# Reviewing nanobody substitutions against a bacterial YcfA-like protein

The starting design is a 118-residue nanobody that sits across the strands and an adjoining helix of its target, a bacterial YcfA-like protein.

Target sequence: MSKWGKLITRICNLSKDLRFDELRKVLESCGYEMNAPRSGSSHYTFRKQGCAPITIPKHEPIKKVYVEMVRQIVESEAENDEDAE

Starting design: EVQLVESGGRLVRTGGSLRLSCAASGSLSSLFEVGWFRQAPGKEREVVALIQIGPGYIWHADFVKGRFTISRDNAKNTVYLQMNSLKPEDTAVYYCAAETEYSPPYYWGQGTQVTVSS

Folding the sequences together gives this model.
């Protein structure tokens, strides 16, 4: 299983050790662009044309709900696109 | 500090509908996110739906599969949970919870009981 496949599996299993950079990589692979937070904030906003922006705090350990959000995005992308690896 | 008051929980029959309300003590715009959680007796509290106030992102747990819809009314500083096609498994105390951008712990309401009879 590729490093990418292992990461997707950890997200789908809601692993507790996921880091912010790992969620960022997955969101970026789904077409989101990361915006820097406001001064004094650790909250990074991810934007994609036609989709509501998503904000994830860069606080580790990452709260489970943010992993669940990314999982749903990954699963939604798979339903709309072929798995063309 | 943010105070949250849930309302609208009651007994309904299977297949019925119910709308829960969560009134915030201040402006919703001061919050990062607001969500609905539930806890059935003997079970862990679980997230049902969540809205990020600024970006507008809306999230629903898979187990509600289009049956529940979170929404908000900024003028009333209120967040709602519309619950349709209710099942006995949805019986729980439902809690509203909120987080500010700089505060990791959720602020919690006292909960409202939803009971779905067969």
């Amino acid at each position: 299983m590729s490093k990418w496949g292992k990461l997707i599996t950890r997200i789908c299993n809601l692993s507790k050790d996921l880091r912010f950079d790992e969620l960022r990589k997955v969101l970026e692979s789904c077409g989101y662009e990361m915006n820097a937070p406001r001064s004094g904030s650790s909250h990074y906003t991810f934007r994609k044309q036609g989709c509501a922006p998503i904000t994830i705090p860069k606080h580790e350990p990452i709260k489970k709900v943010y992993v669940e959000m990314v999982r749903q995005i990954v699963e939604s992308e798979a339903e709309n696109d072929e798995d063309a690896e | 500090e943010v105070q949250l008051v849930e309302s609208g929980g009651r007994l309904v029959r299977t297949g019925g509908s119910l709308r829960l309300s969560c009134a915030a003590s201040g402006s919703l715009s001061s919050l990062f996110e607001v969500g609905w959680f539930r806890q059935a007796p003997g079970k862990e509290r679980e997230v049902v739906a969540l809205i990020q106030i600024g970006p507008g992102y809306i999230w629903h747990a898979d187990f509600v599969k289009g049956r529940f819809t979170i929404s908000r009314d900024n003028a009333k500083n209120t967040v709602y949970l519309q619950m349709n096609s209710l099942k006995p498994e949805d019986t729980a105390v439902y809690y509203c919870a909120a987080e500010t951008e700089y505060s990791p712990p959720y602020y919690w309401g006292q909960g409202t009981q939803v009971t779905v009879s067969s």

Numbering is sequential along each chain, with no antibody scheme applied. All structures and binding changes here are computational predictions, not laboratory measurements.

The binder's Phe32 and Gln52 lie on the target's strands, while its Leu50, Trp59 and Asp62 follow the helix, and its Tyr57 spans the two. CDR3 reaches from target Ser41 to Lys63. Each mutant is built on and compared with the template, the best design so far, and its substitutions carry forward only if it improves on that design.

## 1. P55N/Y57R

In CDR2, Pro55 rests on target Pro53, and Tyr57 on target Ile54 and Met69. The pair of substitutions is predicted to be tolerated, leaving the template unchanged. Asn55 keeps the proline contact and hydrogen-bonds to target Thr55, while Arg57 bonds to the backbone of target Ala52 and touches Ile73. These new contacts may offset the lost aromatic packing.

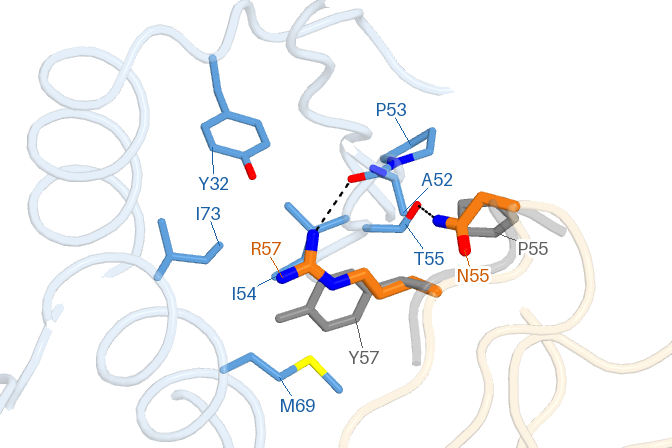
P55N/Y57R, with old side chains in gray, new ones in orange, and target residues including Ala52, Pro53, Thr55 and Ile73 in blue. Only one of the repeated predictions is pictured each time, with dashes for its possible hydrogen bonds; some don't hold up in repeat predictions, and the text doesn't count them.

## 2. Y57F/Y102F

Two binder tyrosines lose their hydroxyls: Tyr57, against target Ile54 and Met69, and CDR3's Tyr102, against target Gly40 and Ser41. The predicted effect is neutral. Both rings keep their partners, and Phe57 also meets target Pro53, suggesting that neither hydroxyl is needed.

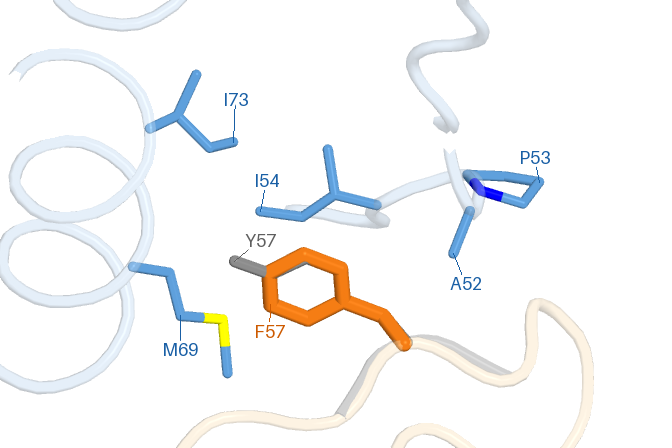
Y57F beside target Pro53, Ile54 and Met69.

## 3. F32L/E101N

Phe32 in CDR1 covers target His43, Thr55, Pro57 and Tyr66, while Glu101 in CDR3 hydrogen-bonds to target Ser41 and, through its backbone, His43. This mutant is predicted to be tolerated. Leu32 retains only target His43, which Asn101 merely grazes. New contacts elsewhere, including binder Val47 with target Val65 and binder Leu50 with target Met69, may compensate.

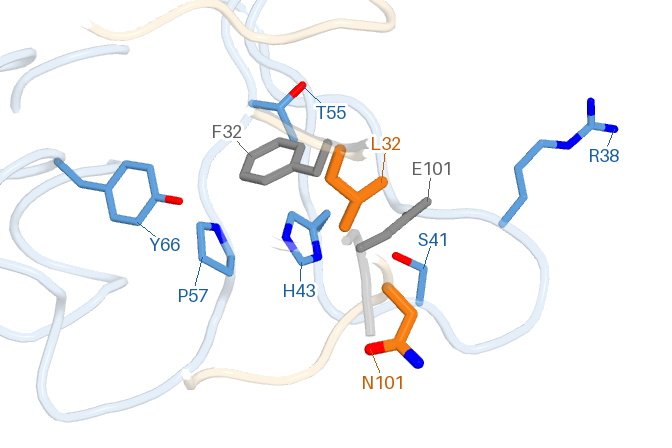
F32L/E101N near target Ser41, His43, Thr55, Pro57 and Tyr66.

## 4. G54R

Gly54 in CDR2 has no consistent contact with the target. Arginine here is predicted to be advantageous, and G54R enters the template. The new side chain lies against target Arg38. Arginines can stack their flat guanidinium groups despite sharing a charge, which might be the benefit, though the repulsion makes this explanation uncertain.

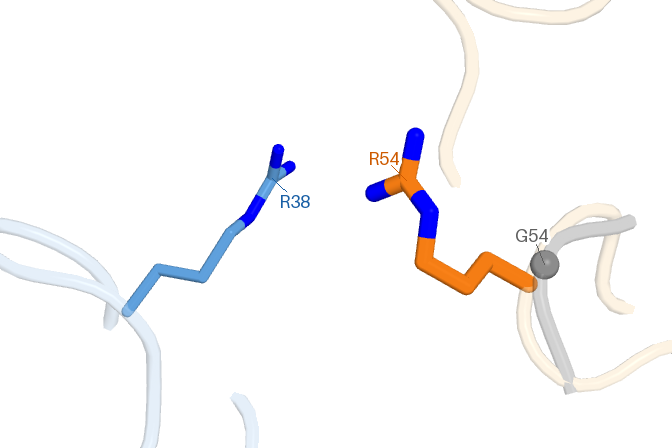
G54R next to target Arg38.

## 5. Y57V/E99R

Binder Tyr57 leans on target Ile54 and Met69, and Glu99 in CDR3 forms a salt bridge with target Lys63. Replacing both is predicted to be severely damaging. No reliable bound arrangement emerges. Arginine would face a like charge and valine would leave much of the ring's space empty, so either or both could be responsible.

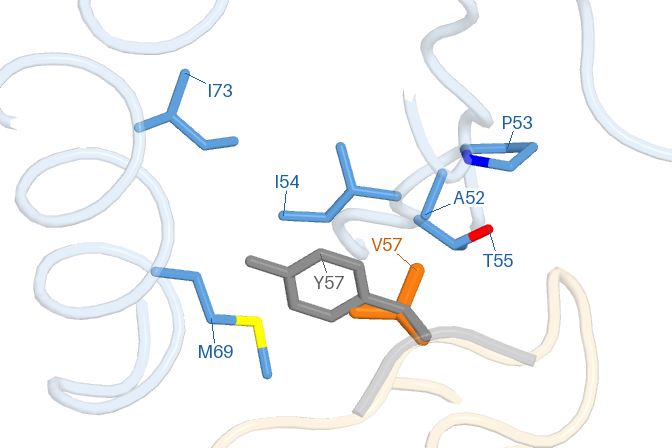
Y57V laid onto the template's pose, near target Ile54 and Met69.

## 6. E101Y

In the current template, binder Glu101 pairs with target Arg38, hydrogen-bonds to Ser41 and touches His43. Tyrosine is predicted to be tolerated, without gain. It contacts only target His43, and binder Tyr102 lets go of target Gly40 and Ser41. Ring packing may roughly repay the lost polar interactions.

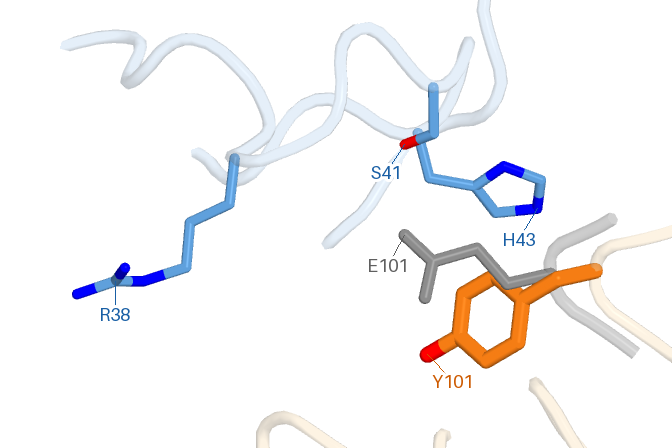
E101Y with target Arg38, Ser41 and His43.

## 7. F32L/E99N

Binder Phe32 sits on target His43, Thr55 and Pro57, while binder Glu99 pairs with target Lys63. Together the substitutions are predicted to be damaging. Leu32 keeps only target His43, and Asn99 loses the salt bridge and just brushes target Tyr66. Since F32L is tolerated in mutant 3, the missing charge is the likelier cause, although it is not tested alone.

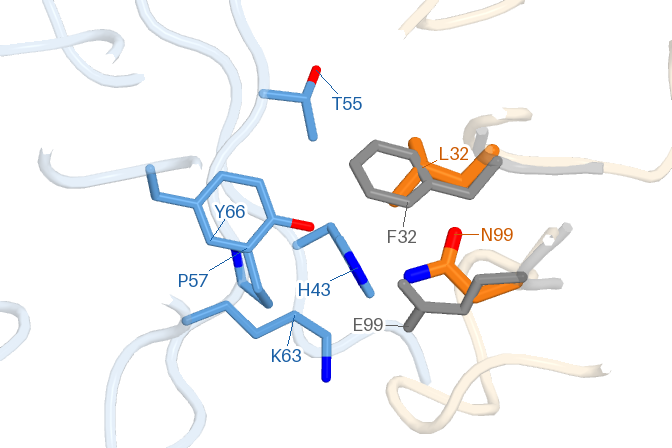
F32L/E99N among target His43, Pro57, Lys63 and Tyr66.

## 8. E101D

This substitution shortens binder Glu101, the acid facing target Arg38, Ser41 and His43. Predicted binding is essentially unchanged. Asp101 preserves the salt bridge to target Arg38 and uses its backbone to bond with His43, so the shorter reach appears sufficient.

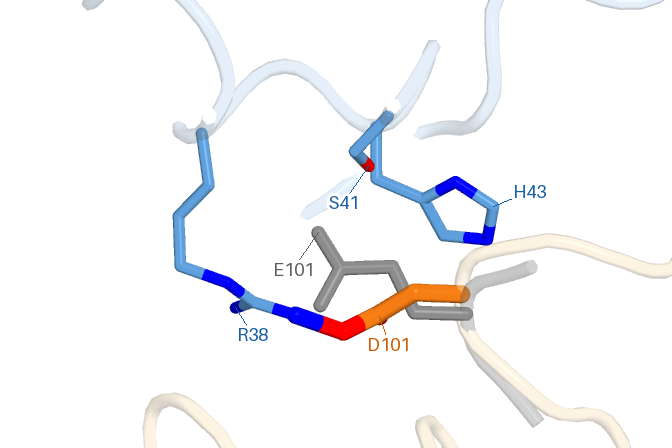
E101D facing target Arg38, Ser41 and His43.

## 9. Q52L

Gln52 in CDR2 lies against target Thr55 and hydrogen-bonds to its backbone. Leucine is predicted to be tolerated. The binder shifts, bringing Leu52 onto target Val65, Tyr66 and Met69, while binder Arg54 makes a backbone-to-backbone bond with target Thr55. Several other CDR2 contacts disappear, so this looks like an even exchange between two ways of sitting.

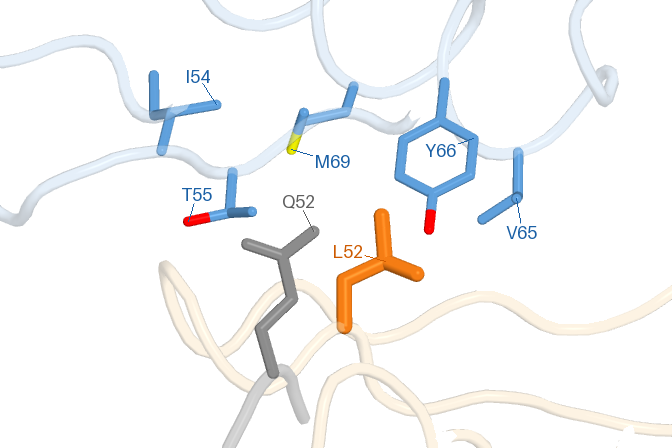
Q52L near target Thr55, Val65, Tyr66 and Met69.

## 10. F32M

Methionine replaces the binder ring that covers target His43, Thr55 and Pro57. The change is predicted to be neutral. Met32 touches only target His43, and binder Glu101 stops packing against that residue. The ring's wider footprint apparently adds little.

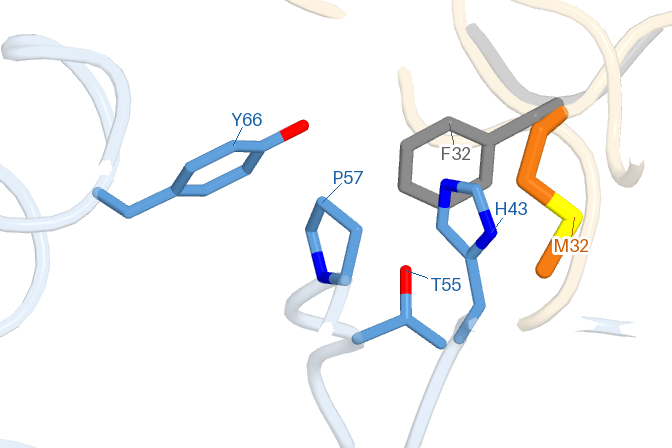
F32M beside target His43, Thr55, Pro57 and Tyr66.

## 11. W59V

Trp59 in CDR2 spreads over Val65, Glu68, Met69 and Gln72 of the target helix and hydrogen-bonds to the last of these. Shrinking it to valine is predicted to be damaging. Val59 reaches only target Met69, and binder Asp62 also loses its bond to target Gln72. A small branched side chain probably cannot cover successive helical turns as the indole does.

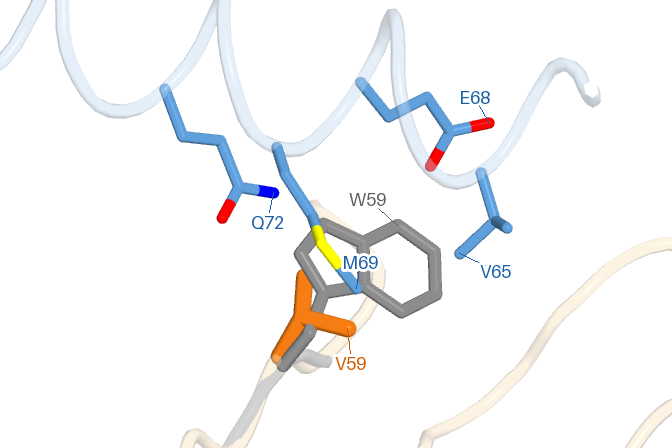
W59V against target Val65, Glu68, Met69 and Gln72.

## 12. P55S/Y102F

Binder Pro55 now touches target Pro53 and Ile54, and binder Tyr102 lies on target Gly40 and Ser41. The mutant is predicted to be tolerated. Ser55 stays on target Pro53 and bonds to its backbone, perhaps balancing the lost Ile54 contact, while Phe102 packs as the tyrosine does.

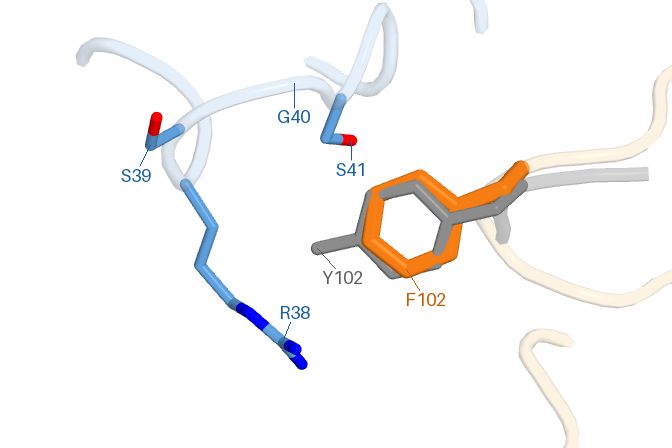
Y102F alongside target Arg38, Ser39, Gly40 and Ser41.

## 13. P55T/E101Y

Threonine replaces binder Pro55, on target Pro53 and Ile54, and tyrosine replaces binder Glu101, by target Arg38, Ser41 and His43. The combination is predicted to be advantageous, and both join G54R in the template. Thr55 touches target Pro53 and bonds to its backbone, while Tyr101 rests on target His43.

E101Y alone is neutral, which points to threonine or to the pairing. Serine makes the same contacts in mutant 12 without a gain, so the hydrogen bond is not a full explanation.

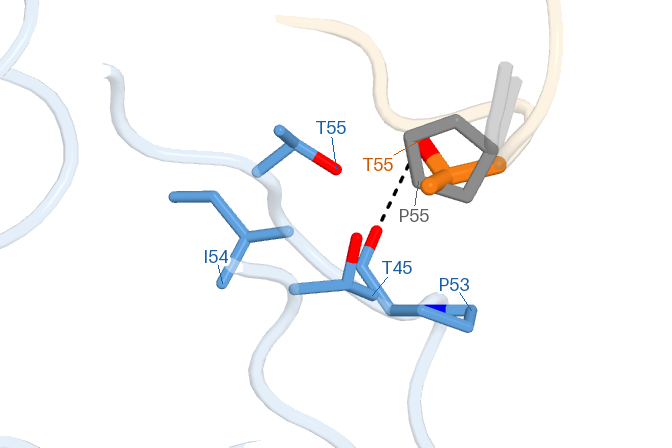
P55T near target Pro53, Ile54 and Thr55.

## 14. L50V

Leu50 in CDR2 meets Val65 and Met69 on the target helix. Valine is predicted to be tolerated, and the template stands. Val50 keeps only target Met69. Added hydrogen bonds, from binder Glu99 to target Tyr66 and from the backbone of binder Pro104 to target Lys63, may make up the difference.

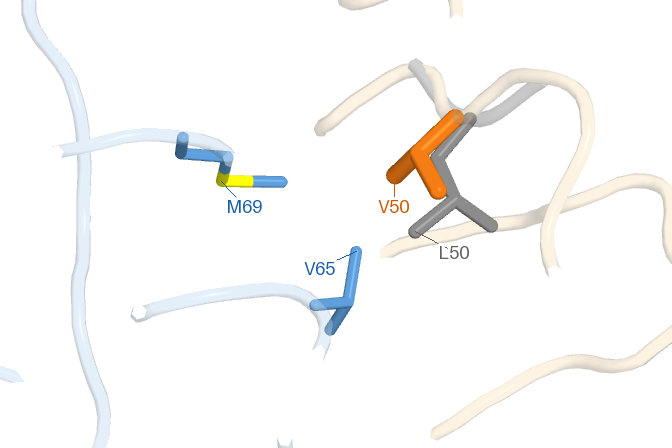
L50V facing target Val65 and Met69.

## 15. Q52E

Binder Gln52, bonded to the backbone of target Thr55, becomes an acid of similar shape. The substitution is predicted to be severely damaging, and the binder can no longer be placed with confidence. Glutamate cannot donate a hydrogen bond as the amide can, but neither can the tolerated leucine. The likelier problem is burying a negative charge against the target strand.

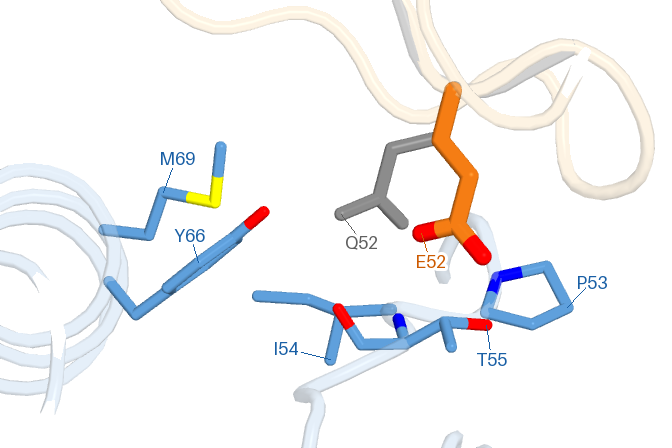
Q52E laid onto the template's pose, near target Ile54, Thr55 and Tyr66.

## 16. Y57K

Binder Tyr57 covers target Pro53, Ile54 and Met69 in this template. Lysine is predicted to be highly damaging, with no dependable pose to inspect. Trading a broad ring for a thin, charged chain probably suits this hydrophobic patch poorly. Charge alone is an incomplete explanation, since mutant 1 accommodates arginine, whose flat end may be a better stand-in for a ring.

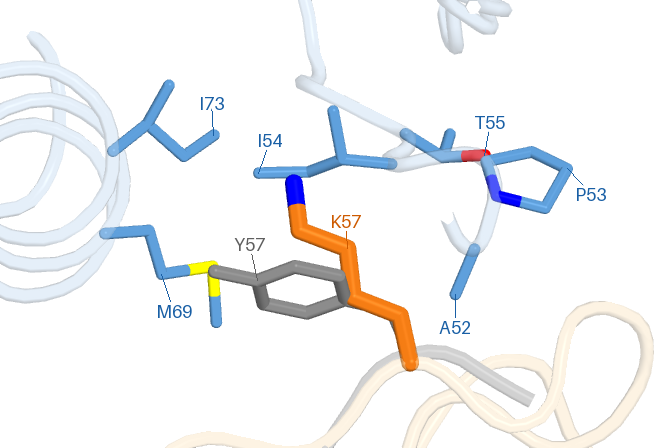
Y57K laid onto the template's pose, beside target Pro53, Ile54 and Met69.

## 17. E33A

Glu33 in CDR1 hydrogen-bonds to target Tyr66. Trimming it to alanine is predicted to be advantageous, so E33A is carried forward. Ala33 makes no lasting contact, and binder Thr55 loses its hold on target Pro53. However, binder Glu99 now bonds to target Tyr66 and packs against both it and Lys63. Removing one acid may let the other settle into a site for which they compete.

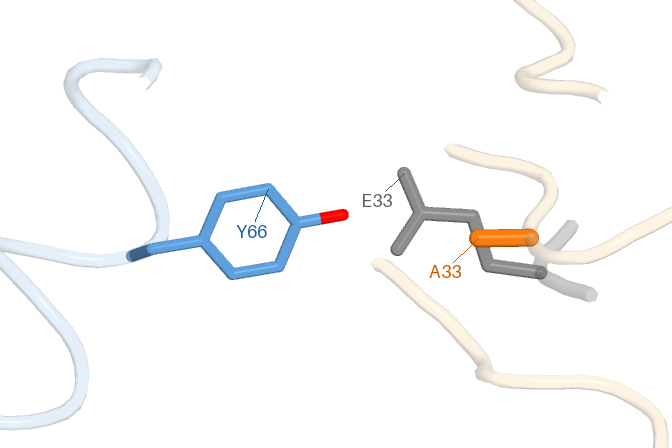
E33A next to target Tyr66.

## 18. T55N

Binder Thr55 now only skims the target's Pro53 and Thr55. Asparagine is predicted to be neutral. It packs against target Pro53 and hydrogen-bonds to that residue's backbone and to target Thr55. These bonds may do little more than replace bonds to water.

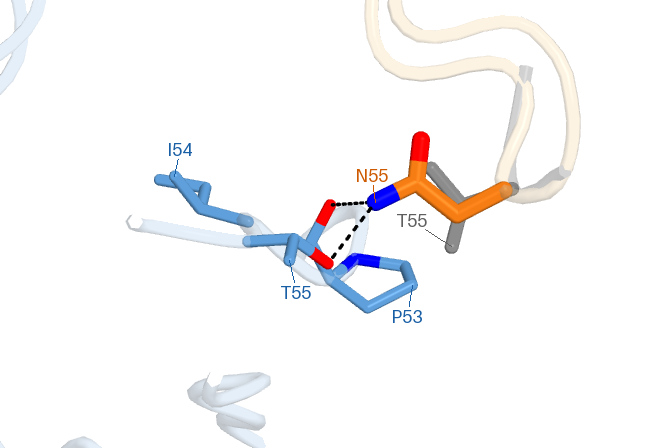
T55N with target Pro53, Ile54 and Thr55.

## 19. Y57H

Binder Tyr57 bridges target Ile54 on the strand and Met69 on the helix. Histidine is predicted to be damaging. His57 contacts target Ala52, Pro53 and Ile54 but no longer Met69, suggesting that a smaller, more polar ring spans the gap to the helix less well.

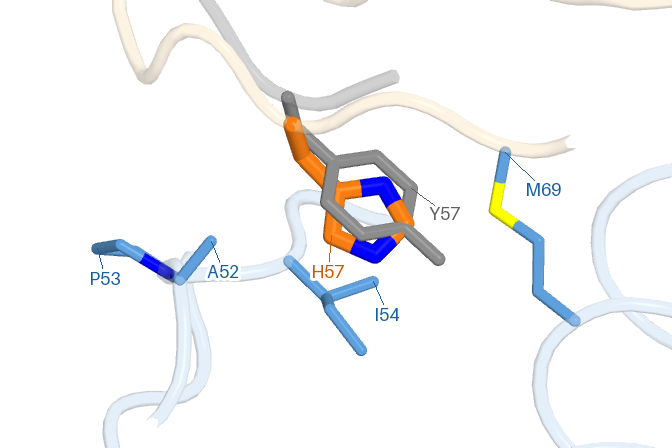
Y57H near target Ala52, Pro53, Ile54 and Met69.

## The resulting design and what the target wants

The best design is mutant 17, which carries E33A/G54R/P55T/E101Y. Its interface is confidently modelled, and its predicted binding is far better than that of the start.

Final sequence: EVQLVESGGRLVRTGGSLRLSCAASGSLSSLFAVGWFRQAPGKEREVVALIQIRTGYIWHADFVKGRFTISRDNAKNTVYLQMNSLKPEDTAVYYCAAETYYSPPYYWGQGTQVTVSS

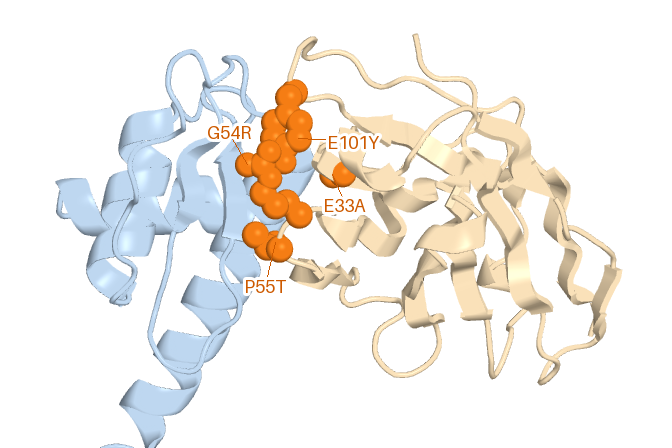
The whole final complex, with the target in pale blue, the binder in pale orange and side chains that differ from the start as orange spheres.

Of the four substituted residues, only Tyr101 keeps a steady target contact in this model. The other three may act indirectly, and the contacts do not fully explain their benefit.

The predictions favor broad aromatic packing from CDR2: tryptophan at binder position 59 along the target helix, and tyrosine or phenylalanine at 57 over target Ile54 and Met69. They also favor an uncharged residue at binder position 52, where glutamine bonds to the target strand, and glutamate at 99 facing target Lys63 and Tyr66, with alanine in place of a second acid at 33. Binder positions 32, 50, 55 and 101 accept some variety, though the best combination includes Arg54, Thr55 and Tyr101.

The predictions disfavor glutamate at binder position 52, lysine or histidine at 57, and a small side chain such as valine at 59. Removing or reversing the charge at 99 also looks unfavorable, although that evidence comes only from double mutants.